Mutations in an antibody Fv against a Larkinella LytTr DNA-binding domain-containing protein

Target, a LytTr DNA-binding domain-containing protein from Larkinella: MKEKPQPRWPALITPELTHLSSCDNYTYLHYKDGSKKLMSRTLKDWQQRLPHFLRIGRRFLVAPDHITGWSDDYTTGYINHQPFKVSRRAAGMLRKEGPTSTLYRFKNQRL

Starting Fv, with heavy (HC) and light (LC) chains each numbered sequentially: VH: QITLKESGPTLVKPTQTLTLTCTFSGFLVSNLRFLASWIRQPPGKALEWLALIMPFNQQFNNPSLKSRLTVTKDTSKNQVVLTMTNMDPVDTATYYCARYDPYPNFDYWGQGTLVTVSS VL: DIQMTQSPSSLSTSVGDRVTITCRASQGDDDEFAWYQQKPGKAPKLLIYEASSLASGVASRFSGSGSGTDFTFTISSLQPEDVATYFCQQNDGGTWTFGQGTKLEIK

All structures and outcomes described here were predicted by computation, and none was measured.

The first design introduced HC F56L in CDR-H2, where the phenylalanine lay against target Ala90, Met93 and Leu94. Predicted affinity rose, and this design became the template for further mutation. The leucine kept Met93 and Leu94, while salt bridges appeared from HC Lys73 to target Glu97 and from LC Asp30 to target Arg49. A smaller hydrophobic side chain may have let the Fv settle more favorably beside the Met93 helix.

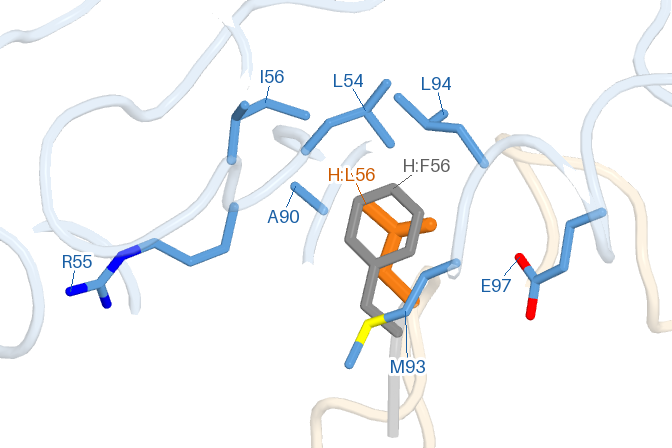
HC F56L (old side chain gray, new orange) is shown with target residues in blue, including Ala90, Met93 and Leu94. Throughout, dashed lines are the polar contacts of just the one model drawn; only those that persist from model to model count as bonds in the text.

The next design combined HC M54F, HC Y100L and LC D30W. HC Met54 had rested on target Pro51, HC Tyr100 had grazed it, and LC Asp30 had paired with target Arg49. Predicted affinity fell sharply, and the template was kept. The Fv could not be placed reliably, so crowding at Pro51 and loss of the charge pair were only possible explanations.

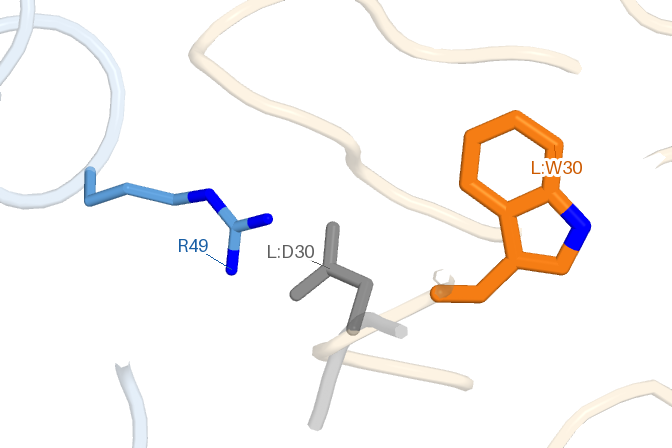
LC D30W is overlaid on the template's pose beside target Arg49.

HC L28H, M54H and F60S replaced side chains that touched target Thr100, Pro51 and the Gln47–Gln48 pair, respectively. The result was a large fall in predicted affinity, and the mutations were dropped. No dependable binding geometry emerged. Making these hydrophobic positions polar plausibly cost packing, although their separate effects were unresolved.

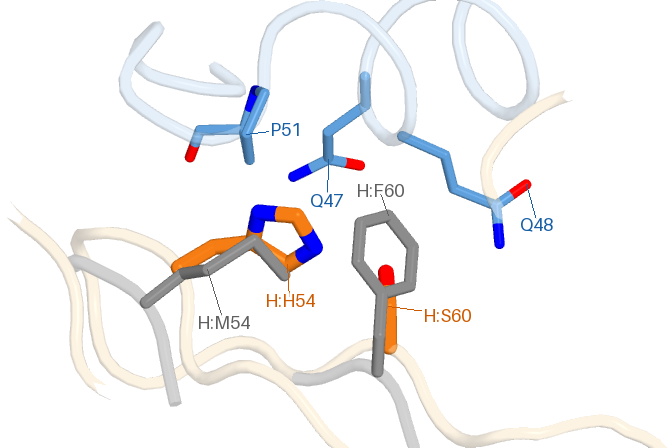
HC M54H and F60S are shown with target Gln47, Gln48 and Pro51.

HC N31S and LC A55Q accompanied the reversion HC L56F. HC Asn31 had brushed target Thr100 and Thr102, HC Leu56 had contacted target Met93 and Leu94, and LC Ala55 had no persistent partner. Predicted affinity fell, leaving the template in place. Phe56 touched the same residues as the leucine, and neither Ser31 nor Gln55 engaged the target. LC Gly94 gained a backbone hydrogen bond to target Gln48, but the LC Asp30 salt bridge disappeared. This partial return to the starting contacts suggested a role for the reversion without isolating it.

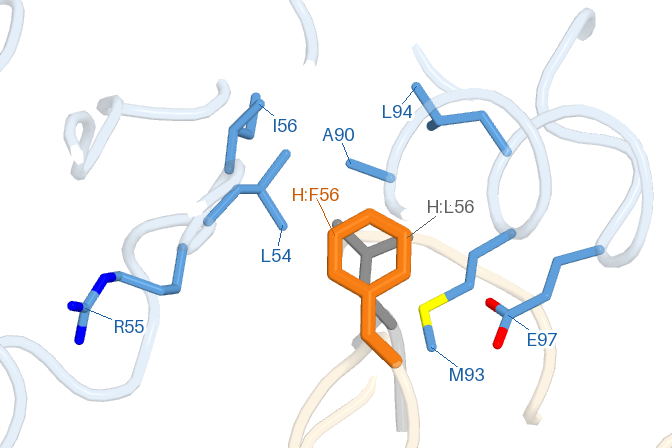
HC L56F is shown near target Leu54, Met93 and Leu94.

Two aspartates were neutralized by HC D101N and LC D31N. The former, in CDR-H3, had no stable target contact, while the latter, in CDR-L1, lay against target Pro10. Together they raised predicted affinity, and both entered the template. HC Asn101 still had no partner and LC Asn31 only skimmed Pro10, so the contacts did not explain the gain.

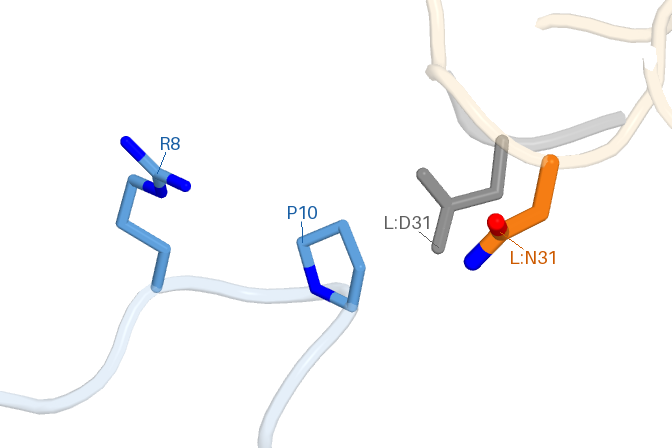
LC D31N is shown beside target Arg8 and Pro10.

Another design carried HC L35H, HC M54N and LC D92Y. HC Leu35 had covered target Pro51 and His52, HC Met54 had shared Pro51, and LC Asp92 had made no lasting contact. Predicted affinity fell steeply, and the design was set aside. In a shifted pose, His35 kept the leucine's partners and hydrogen-bonded to the His52 backbone, Asn54 moved onto target Leu54, and Tyr92 found no partner. New contacts formed with target Thr100, Leu54 and Arg55, but HC Leu56 lost target Met93, HC Tyr100 lost Pro51, and the HC Lys73 salt bridge broke. A less hydrophobic environment around Pro51 may have contributed.

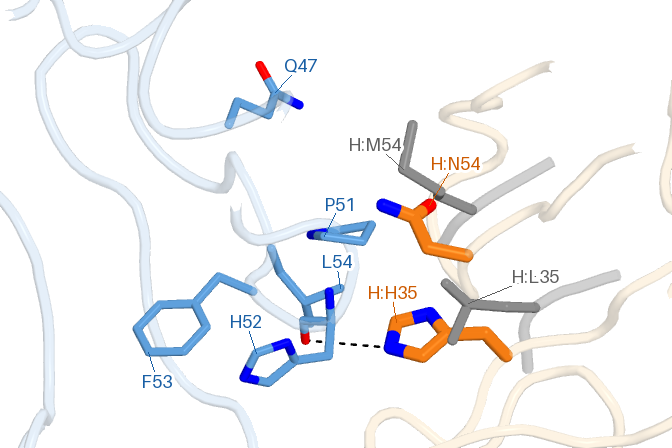
HC L35H and M54N are shown with target Pro51, His52 and Leu54.

Within CDR-H2, HC M54N, P55A and F60W were made together. Met54 had contacted target Pro51, Pro55 target Leu54, and Phe60 target Gln47 and Gln48. A rise in predicted affinity made this the new template. The pose shifted, and Trp60 lay across both glutamines and Pro51, hydrogen-bonding to the glutamine backbones, while Asn54 and Ala55 made only glancing contacts. HC Leu56 reached target Leu54, HC Gln58 traded its hydrogen bond with Gln47 for one with the target Arg55 backbone, and HC Leu32 lost target Leu94. The indole's broad face and NH donor seemed suited to this helix end, but no single mutation could be credited.

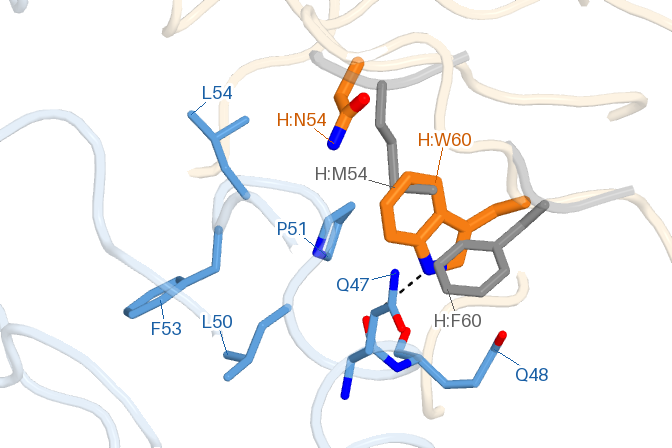
HC F60W and M54N are shown with target Gln47, Gln48, Pro51 and Leu54.

HC L56F, HC W60F and LC N31D restored starting residues. In the template, HC Leu56 touched target Leu54, HC Trp60 engaged target Gln47, Gln48 and Pro51, and LC Asn31 grazed target Pro10. Predicted affinity was essentially unchanged, and the template stood. Phe60 kept the packing without the hydrogen bonds, Phe56 spread over target Leu54, Ile56, Ala90, Met93 and Leu94, and Asp31 formed a salt bridge with target Arg8. LC Asp30 also paired with target Arg49. Such gains may have offset the losses, and phenylalanine at HC 56 appeared acceptable in this setting.

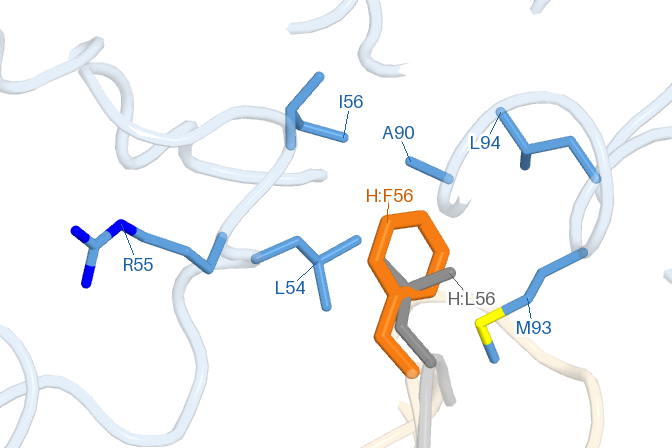
HC L56F is shown among target Leu54, Ile56, Ala90, Met93 and Leu94.

HC Y100W enlarged a CDR-H3 residue that just reached target Pro51. Predicted affinity held steady, so the tyrosine was retained. The tryptophan sat more fully on Pro51, and a change of pose brought HC Leu32 against target Phe106. The added packing gave no evident benefit.

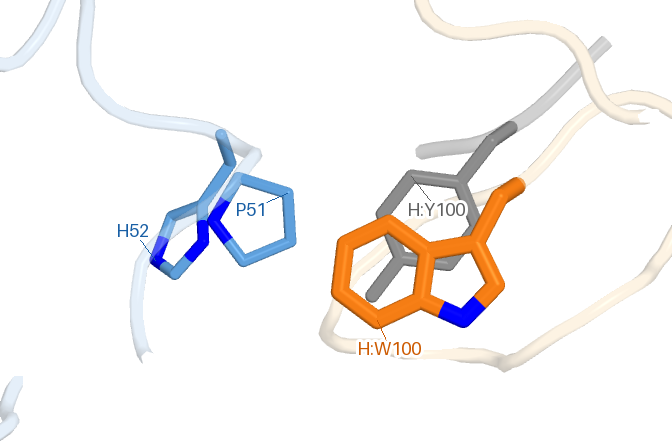
HC Y100W is shown beside target Pro51 and His52.

HC N31S and P104A, at positions without regular target contact, were combined with LC N31D, where the asparagine lightly touched target Pro10. Predicted affinity stayed level, and none was adopted. HC Ser31 brushed target Thr100, HC Ala104 remained unengaged, and LC Asp31 leaned on Pro10. HC Asn54 gained a hydrogen bond to the target Pro51 backbone as HC Trp60 lost its bond to target Gln47, possibly an even exchange.

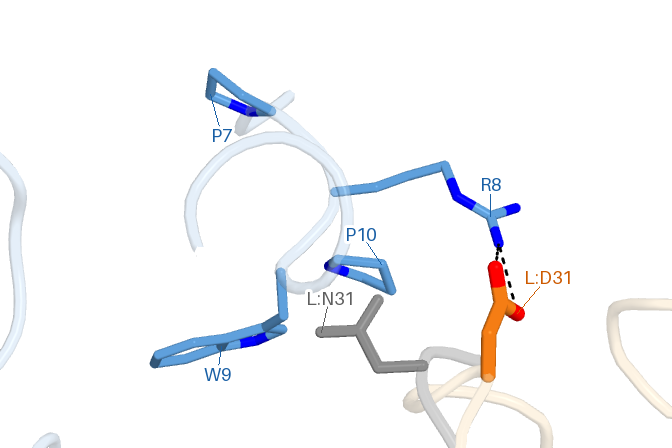
LC N31D is shown with target Pro7, Arg8, Trp9 and Pro10.

HC L35H was then made alone, replacing the CDR-H1 leucine that rested on target Pro51 and His52. Predicted affinity fell, and the leucine stayed. The histidine kept His52 but exchanged packing on Pro51 for a hydrogen bond to its backbone, while HC Leu28 picked up target Thr100. Both designs containing His35 had thus lost ground, suggesting that a polar bond did not repay burying histidine against this loop.

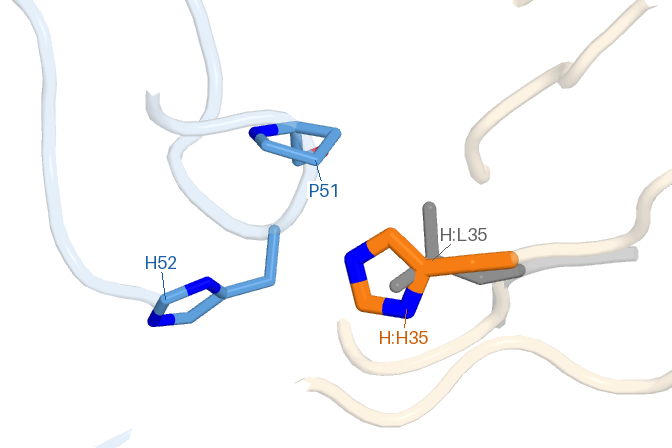
HC L35H is shown against target Pro51 and His52.

LC F33L altered a CDR-L1 residue with no sustained target contact. There was no appreciable change in predicted affinity, and the template was retained. Although the pose moved, the leucine also stayed out of the interface, which probably explained the tolerance.

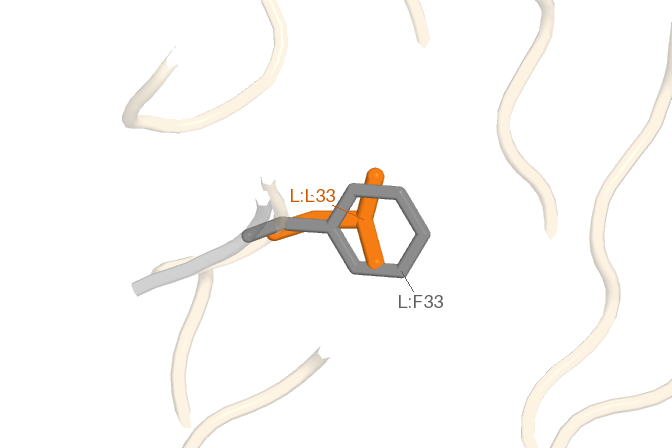
LC F33L is shown with no target residue near enough to draw.

HC R33S removed a CDR-H1 arginine that touched target Pro64 and formed a salt bridge with target Asp65, but also lay near the like charge of target Arg105. Predicted affinity remained about the same, and the mutation was not kept. The serine scarcely reached Pro64 and Asp65, and HC Leu28 gained target Thr100. Relief of repulsion may have balanced the lost attraction.

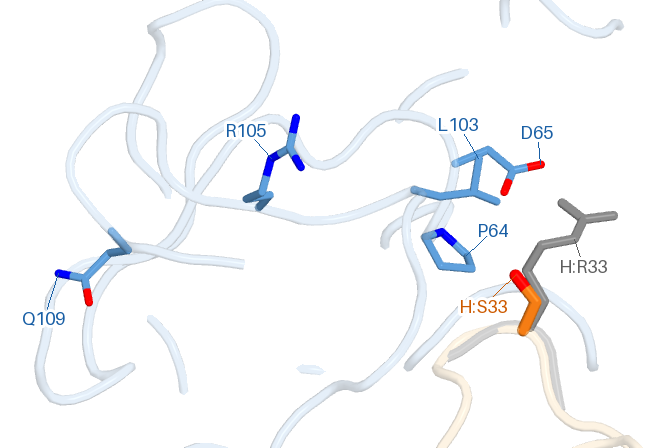
HC R33S is shown with target Pro64, Asp65 and Arg105.

At the neighboring position, HC L32W replaced a leucine lying on target Leu54. Predicted affinity neither rose nor fell appreciably, leaving the template as it was. The tryptophan additionally reached target Trp70, Leu94 and Pro99, but the pose shifted and HC Lys73 parted from target Glu97, perhaps cancelling the benefit of wider hydrophobic contact.

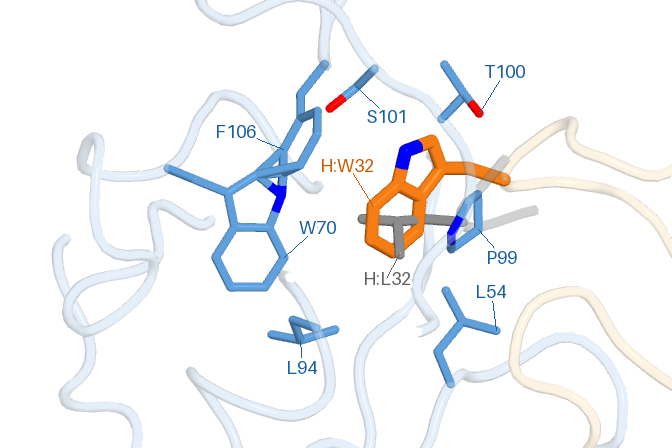
HC L32W is shown among target Leu54, Trp70, Leu94 and Pro99.

HC R33Q was paired with HC Y103I. The arginine had engaged target Pro64 and Asp65 near Arg105, whereas the CDR-H3 tyrosine had no consistent contact. Predicted affinity was comparable to the template's, and neither mutation was carried forward. Gln33 kept Pro64 and hydrogen-bonded to Asp65, while Ile103 found no partner. As with serine, losing attraction and repulsion together may have had little net effect.

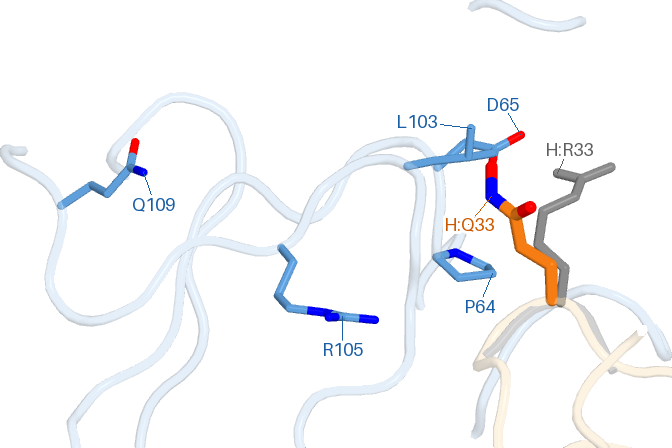
HC R33Q is shown near target Pro64, Asp65 and Arg105.

The best design overall was the seventh, carrying HC M54N, P55A, F56L, F60W and D101N with LC D31N. Its predicted affinity was far above that of the starting Fv, and its interface was modelled with moderate confidence.

Final Fv: VH: QITLKESGPTLVKPTQTLTLTCTFSGFLVSNLRFLASWIRQPPGKALEWLALINALNQQWNNPSLKSRLTVTKDTSKNQVVLTMTNMDPVDTATYYCARYNPYPNFDYWGQGTLVTVSS VL: DIQMTQSPSSLSTSVGDRVTITCRASQGDDNEFAWYQQKPGKAPKLLIYEASSLASGVASRFSGSGSGTDFTFTISSLQPEDVATYFCQQNDGGTWTFGQGTKLEIK

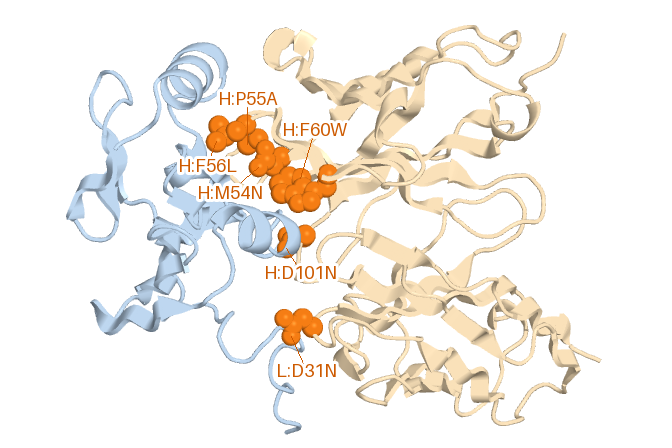
The final complex is shown with the target pale blue, the Fv pale orange and side chains that differ from the start as orange spheres.

Overall, the predictions favored a largely HC interface built around the target stretch from Gln47 to Arg55. Target Pro51 and His52 suited nonpolar cover from HC Leu35, HC Pro102 and LC Trp96. An aromatic residue at HC 60 suited target Gln47 and Gln48, with tryptophan adding backbone hydrogen bonds. Hydrophobic residues at HC 32 and 56 met target Leu54, and leucine sufficed at both. Around this core, HC Gln58 bonded to the target Arg55 backbone, framework HC Lys73 and Thr75 engaged target Glu97, and LC Asp29 paired with target Arg49, while HC 33 accepted arginine, glutamine or serine. The predictions argued against histidine at HC 35 and, less certainly because they were tested only in combination, against rings at HC 54, serine at HC 60 and tryptophan at LC 30. Extra bulk at HC 32 or 100 added contacts without raising predicted affinity.